# Interface swaps in a minibinder against a Bacillales 8-oxo-dGTP diphosphatase

The target was 8-oxo-dGTP diphosphatase from Bacillales.

Target sequence: MFKRVDVAIALIRDDTGEQVVMVKNKHNSEAYWSLPGGAVEPEETLEQAVKRETKEESGLDIQIEGLYSVREVFFKEAGDHALLFTFEASIVGGELQSSDPDEEIMEVRWVPVETANEWFAKLPVRMTISREHEMPRYSFHGTV

Starting binder sequence: SFEEEKEELRALIREKLAALAEVPGITDKEYNKARTKTQIIFYNFLQGLPVEVAKDKVRALFDAVLAAR

Folding the sequences together gives this model.
């Protein structure tokens, strides 16, 4: 019934931890903000996927610093059994893009963590960005 | 110490970004571009760039942003 999908996501914080890079996505004439990321492609490692998606969506070159969290969820309509890997990352190059060549990404910006968390609270697969991060967290979010 | 140098660089970045945010007519695009570049400089400091060089790069960045206006 469900097929495995791995999703790789970049948590890019500024030097104070108070701001994060977010991308504004266009989907079915609606816009929503998310962290850079996407599905892992065949033959890709998680690190390759998160670097590729972050570059495509934000223009930024990143270095992975560690794992922030893993969220597990079943998406009923899509039939996906997903693991969402969120990595802490540093910017090592590139330029912050304000437009998407494929018209899927409308905007890229630094967003206060408090604001990002307000947006995440509205998502089916919720998350919270802590300003202080002591160890990676795992959570199961059921079937949505 | 490294921790003292790190805080000095953070303080300079914070100072420059705060000043930029108050510039009449500053756009979100301009502000976010500057912030991104400060984070690249901060990463380079963490990788061994001397703090005084990193500070000079931060100052030059913001001087250039203001001059382009």

All structures and effects on binding described here were computed, not measured.

## The target-facing side of binder helix 2

In trial 1, p.Ile40Lys greatly reduced predicted binding relative to the starting design, the initial reference. Binder Ile40, in helix 2, had packed against target Ile91 and Gly93, whereas the lysine variant could not be placed reliably. Exchanging a branched hydrocarbon for a flexible, charged chain may have cost packing that this design depended on.

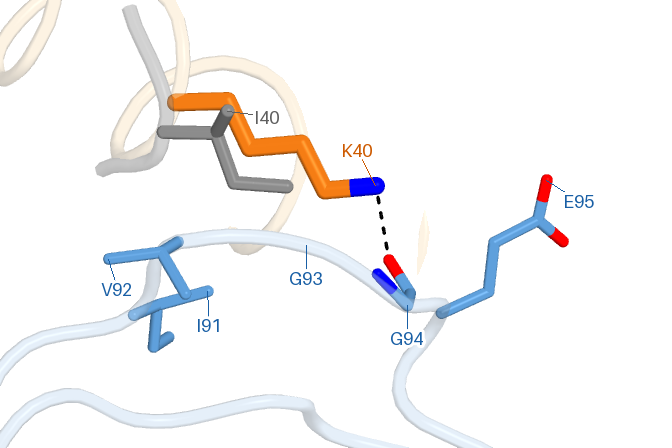
The p.Ile40Lys swap near target Ile91, Gly93 and Gly94, with the old side chain in gray, the new one in orange and target residues in blue. Here and below, any dashes link polar atoms that lie close in one sampled model; only those that persist from model to model count as bonds in the text.

Trial 2, p.Asn32Leu + p.Arg35Met + p.Tyr43Asp, gave a far poorer predicted binder. In the reference, binder Asn32 hydrogen-bonded to the backbone of target Trp110, Arg35 formed a salt bridge with target Asp14, and Tyr43 lay against target Ser90 and Val92. The swaps removed two polar groups and an aromatic ring, and no dependable complex emerged. Their separate effects could not be resolved.

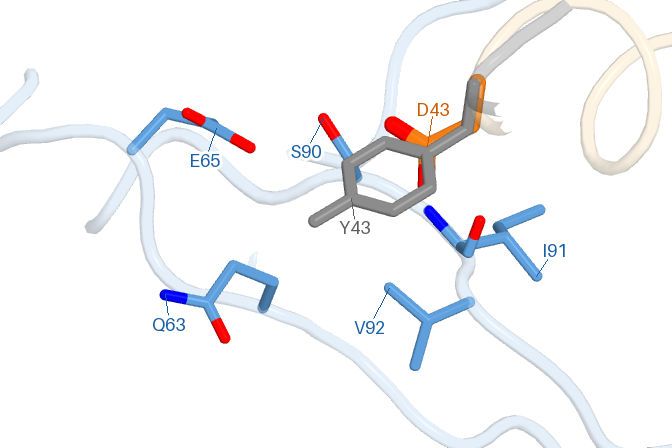
The p.Tyr43Asp swap, overlaid on the reference pose, near target Glu65, Ser90 and Val92.

With p.Phe42Tyr in trial 3, predicted binding was essentially unchanged, and the reference was retained. Both rings packed against Asp15 in a target loop, and the added hydroxyl brought no new interaction.

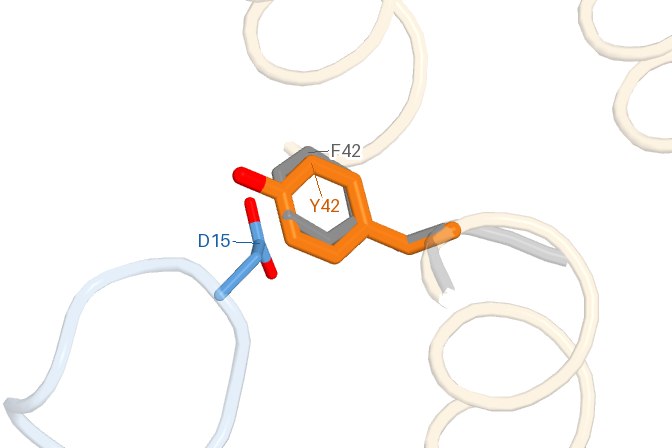
The p.Phe42Tyr swap beside target Asp15.

The trial 4 combination, p.Asn32Tyr + p.Ile40Val + p.Phe42Met, was computed to be strongly unfavorable and left the binding mode uncertain. It put a bulky ring in place of the amide that bonded to target Trp110, shortened the side chain on target Ile91, and removed the ring beside target Asp15. Any of these could have contributed.

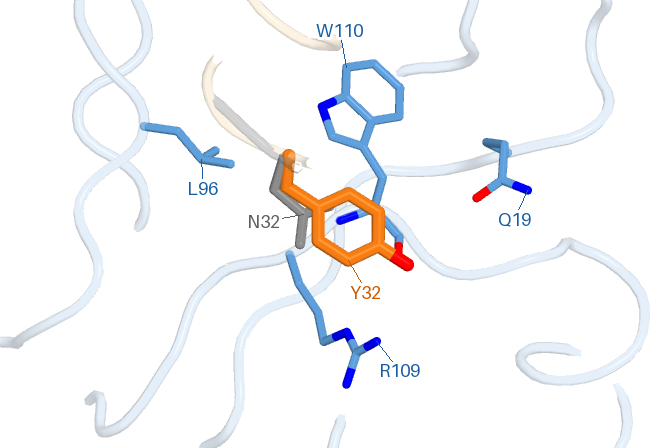
The p.Asn32Tyr swap, superimposed on the reference pose, near target Leu96, Arg109 and Trp110.

## Around target Asp15 and the Ser90–Val92 strand

In trial 5, p.Arg10Gln + p.Lys29Met + p.Gln39Glu was predicted to weaken binding severely, and no credible pose was found. Binder Arg10, in helix 1, and Gln39 had both hydrogen-bonded to the backbone of target Asp15, while Lys29 had no stable partner. Removing positive charge and adding a carboxylate near target Asp14 and Asp15 may have been electrostatically costly, although no swap was isolated.

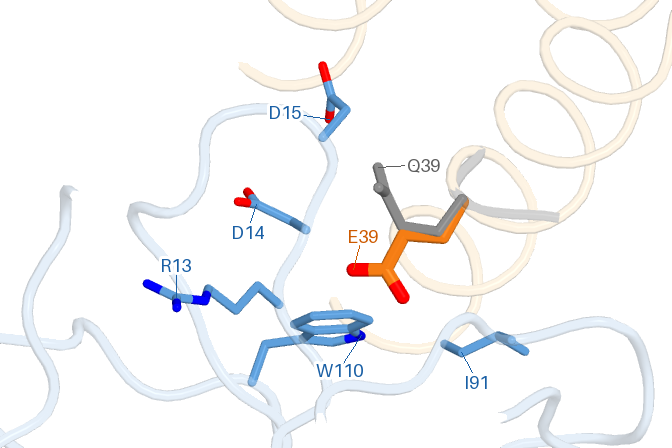
The p.Gln39Glu swap, placed on the reference pose, near target Asp14, Asp15 and Trp110.

Trial 6, p.Phe42Lys, left predicted binding about the same and was not carried forward. Lysine packed against target Asp15 as phenylalanine had, without forming a salt bridge. Elsewhere, binder Asp28 lost its salt bridge with target Arg109, which suggested that this pairing was not essential.

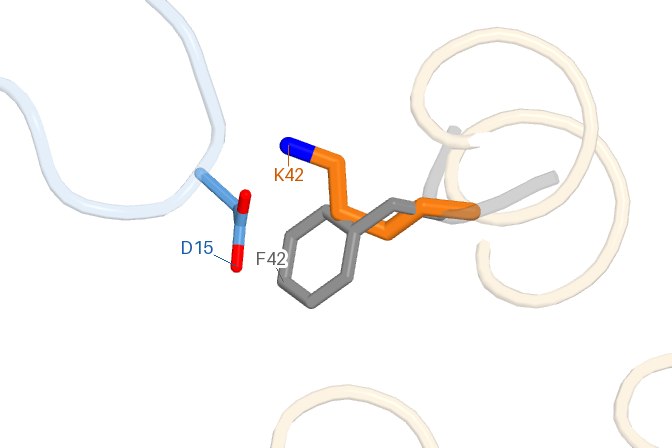
The p.Phe42Lys swap next to target Asp15.

Predicted binding was sharply reduced by p.Tyr43Met in trial 7. Binder Tyr43 had covered Ser90 and Val92 on a target strand, and the methionine variant had no well-defined pose. A flexible hydrophobic chain apparently could not replace the broad, rigid phenol at this site.

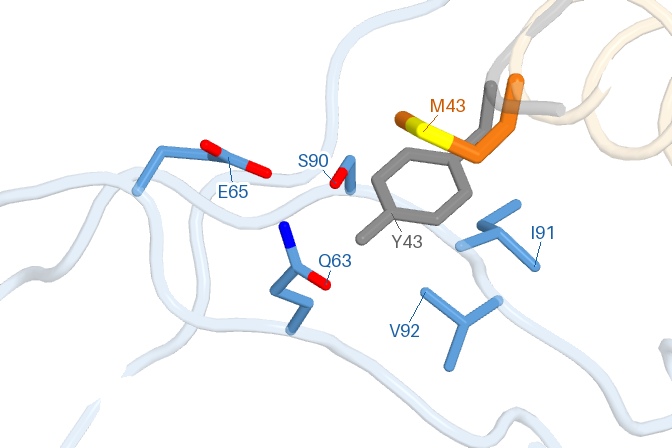
The p.Tyr43Met swap near target Ser90 and Val92.

Trial 8, p.Gln39Lys, produced a much poorer predicted binder whose placement was unreliable. Binder Gln39 had packed against target Asp14, Asp15 and Trp110 and hydrogen-bonded to both the backbone and side chain of Asp15. An amide can donate and accept hydrogen bonds, whereas lysine only donates. The site therefore seemed to need a particular bonding geometry more than a complementary charge.

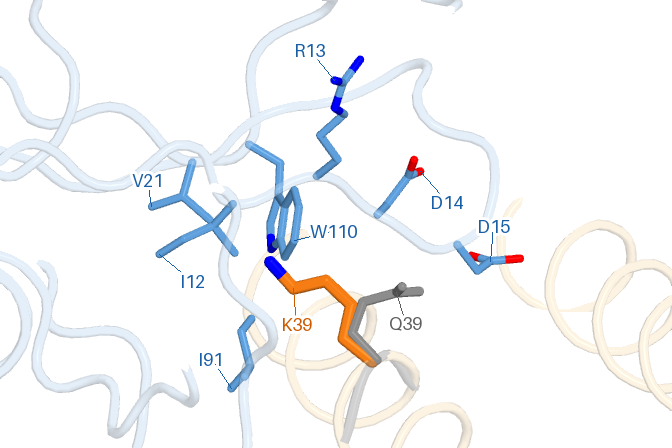
The p.Gln39Lys swap, mapped onto the reference pose, among target Asp14, Asp15, Ile91 and Trp110.

## Target Trp110 and the flanks of the interface

In trial 9, p.Asn32Ile was computed to be highly unfavorable, with no convincing complex. Binder Asn32 had packed against target Leu96, Arg109 and Trp110 while bonding to the Trp110 backbone. Isoleucine is similar in size but cannot make that bond. Its loss was a plausible cause, consistent with the earlier variants carrying leucine or tyrosine here.

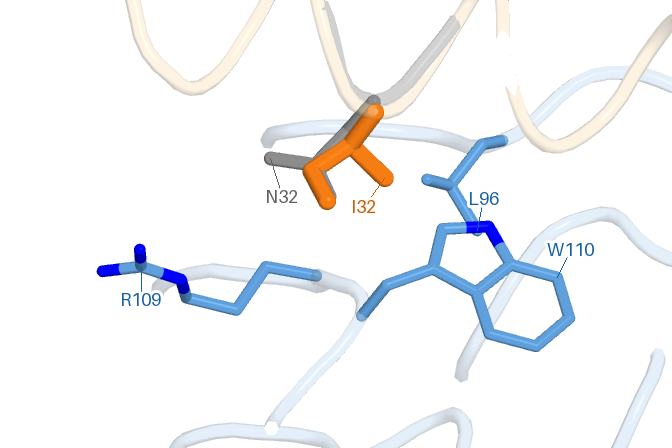
The p.Asn32Ile swap, overlaid on the reference pose, near target Leu96, Arg109 and Trp110.

The trial 10 swap, p.Phe42Leu, was predicted to weaken binding. The ring had rested on target Asp15, but the leucine variant's contacts could not be assigned with confidence. As tyrosine and lysine had been tolerated, leucine's shorter, branched shape may have suited the spot less well.

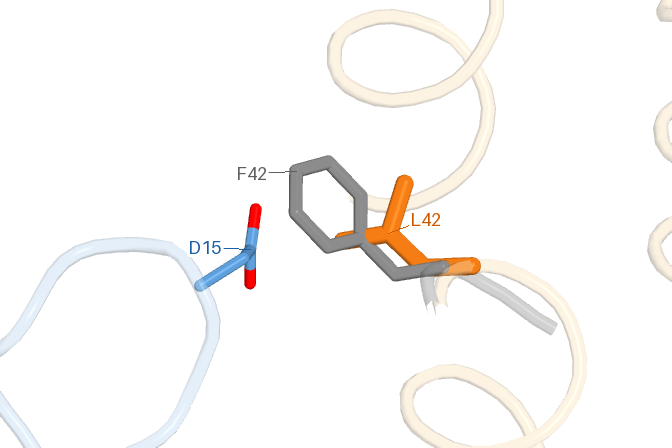
The p.Phe42Leu swap beside target Asp15.

With p.Thr36Leu in trial 11, predicted binding was greatly reduced and the pose became uncertain. Binder Thr36 had packed against target Leu96 and hydrogen-bonded to target Trp110. Leucine lacks the hydroxyl and is larger, so it probably forfeited the bond and may also have crowded its neighbors.

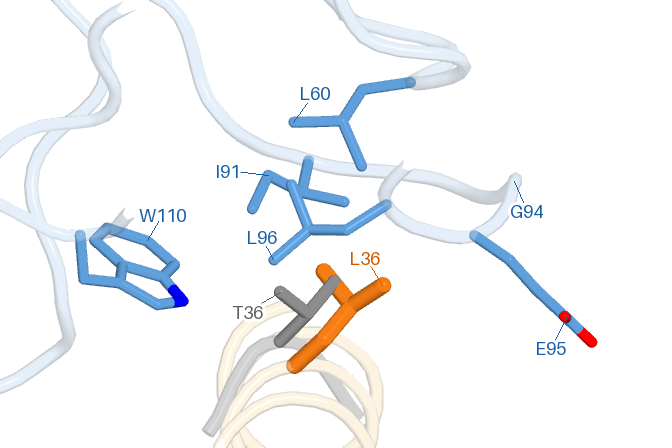
The p.Thr36Leu swap near target Ile91, Leu96 and Trp110.

Trial 12, p.Leu46Gln, improved predicted binding, and this variant became the reference. Neither leucine nor glutamine at this helix 2 position made a persistent contact with the target, so the contacts did not explain the gain.

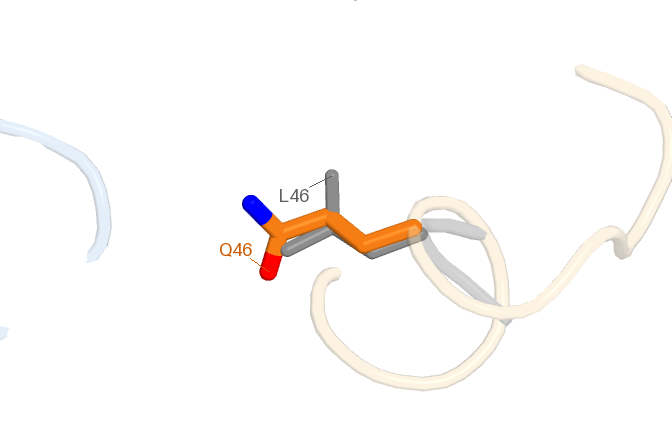
The p.Leu46Gln swap, with no target residue near enough to be drawn.

In trial 13, p.Phe42Leu gave a poorer predicted binder than the new reference. Leucine still packed against target Asp15, but binder Asn32 lost its packing on target Leu96. A small shift of the helix was one possible reading, and the outcome agreed with trial 10.

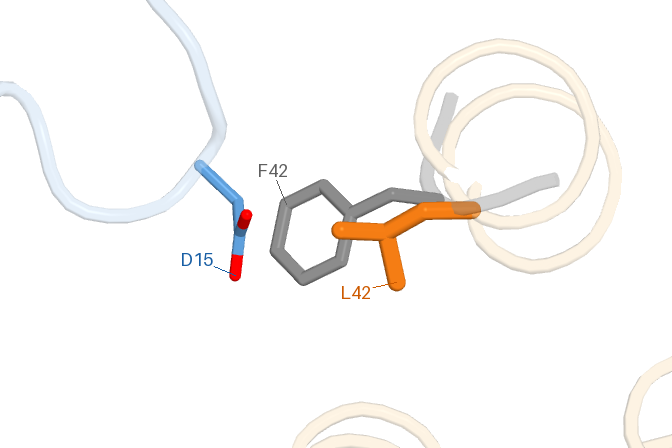
The p.Phe42Leu swap in the Gln46 background, next to target Asp15.

Trial 14, p.Arg10Ala + p.Arg35Leu + p.Tyr43Trp, was predicted to weaken binding substantially and yielded no trustworthy pose. In this reference, binder Arg10 and Arg35 formed salt bridges with target Asp15 and Asp14, respectively. Neither replacement could bond to those carboxylates, and tryptophan enlarged the ring over target Ser90 and Val92. The loss could not be assigned to one swap.

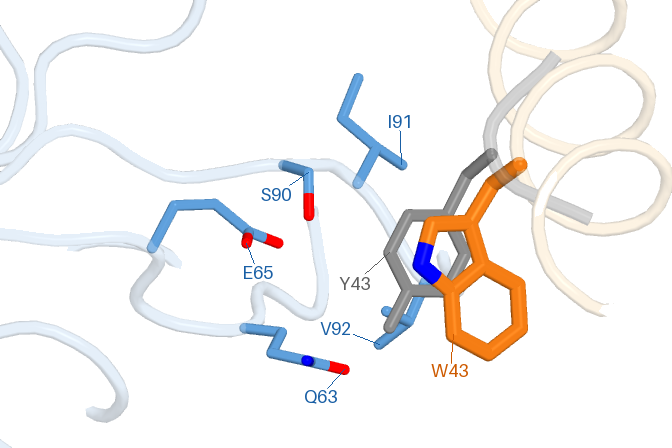
The p.Tyr43Trp swap near target Gln63, Ser90 and Val92.

In trial 15, p.Thr36Leu was computed to be strongly unfavorable, again without a reliable complex. Binder Thr36 now packed against target Ile91 as well as Leu96 and kept its hydrogen bond to Trp110. The repeated result supported a preference for a small hydroxyl-bearing side chain, despite the hydrophobic surroundings.

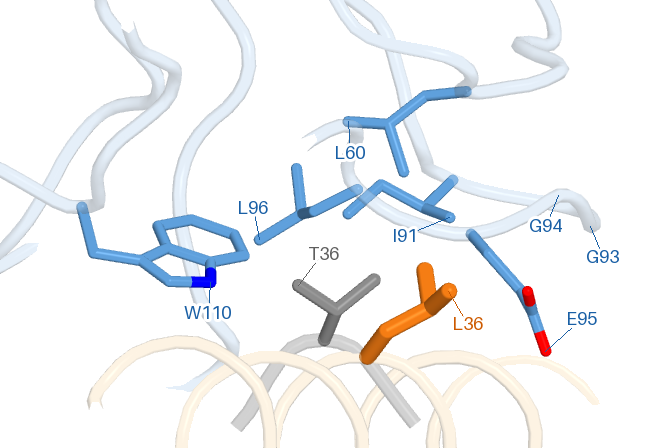
The p.Thr36Leu swap in the Gln46 background, among target Ile91, Leu96 and Trp110.

## The target loops at Asp14 and Gly94

Trial 16, p.Arg35His, gave a better predicted binder, which became the reference. Binder Arg35 had formed a salt bridge with target Asp14 and packed against target Gln19 and Trp110. Histidine kept that packing, replaced the salt bridge with a hydrogen bond, and also packed against Asp14. The compact ring may have fitted more closely while still giving the carboxylate a polar partner.

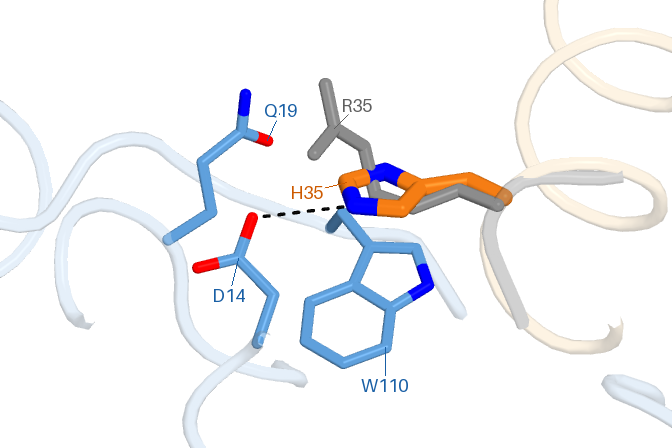
The p.Arg35His swap among target Asp14, Gln19 and Trp110.

Predicted binding was reduced by p.Phe42Lys in trial 17. Both side chains packed against target Asp15, so the contacts offered no explanation. The same swap had been neutral in trial 6, suggesting that its effect depended on the rest of the binder.

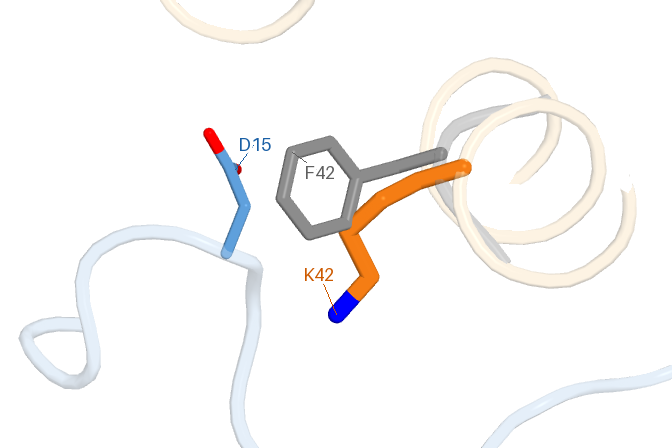
The p.Phe42Lys swap in the His35 and Gln46 background, beside target Asp15.

In trial 18, p.Lys37Glu + p.Ile40Lys + p.Ala68Lys was predicted to strengthen binding, and all three swaps were retained. Binder Lys40 kept the packing on target Ile91 and Gly93, lost that on Val92, and added a hydrogen bond to the backbone of target Gly94. Binder Lys37 had only grazed target Glu95, and Glu37 similarly brushed Gly94. Position 68, in helix 3, had no lasting target contact before or after.

The new hydrogen bond may have helped, but no swap could be credited individually. Because p.Ile40Lys alone had greatly reduced predicted binding in trial 1, its effect appeared to depend on context. Glu37, one helical turn away, might have offset the lysine's charge, although the swaps at positions 35 and 46 were also present.

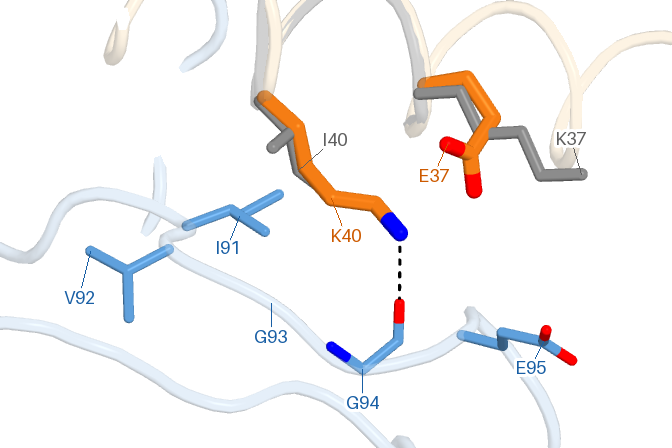
The p.Ile40Lys + p.Lys37Glu swaps near target Ile91, Gly93, Gly94 and Glu95.

## The resulting design and the target's preferences

The best design carried p.Arg35His + p.Lys37Glu + p.Ile40Lys + p.Leu46Gln + p.Ala68Lys. It was a far better predicted binder than the starting design, and its interface was modelled with confidence.

Final binder sequence: SFEEEKEELRALIREKLAALAEVPGITDKEYNKAHTETQKIFYNFQQGLPVEVAKDKVRALFDAVLAKR

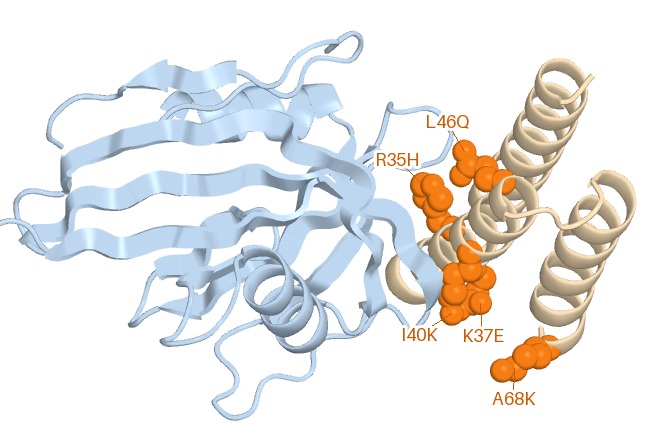
The whole final complex, with the target in pale blue, the binder in pale orange and side chains that differ from the start as orange spheres.

Overall, the predictions favored a binder whose helix 2 presented precisely placed hydrogen-bonding groups. These were the Asn32 amide at the backbone of target Trp110, the Thr36 hydroxyl at the same tryptophan, and the Gln39 amide at target Asp15. Histidine was preferred to arginine at position 35, facing target Asp14, and Tyr43 supplied a flat ring over target Ser90 and Val92. Position 40 appeared to need a chain that packed on target Ile91 and Gly93, with lysine favored only alongside the other retained swaps.

At the periphery, phenylalanine or tyrosine suited position 42, and glutamine was preferred to leucine at position 46. From helix 1, Arg10 bonded to target Asp15 and Arg14 packed on target Thr16, although neither was tested alone. The predictions argued against aliphatic replacements at positions 32 and 36, lysine at 39, methionine at 43, and leucine or, in the later background, lysine at 42. They also gave no support for adding charge simply because an opposite charge lay nearby on the target.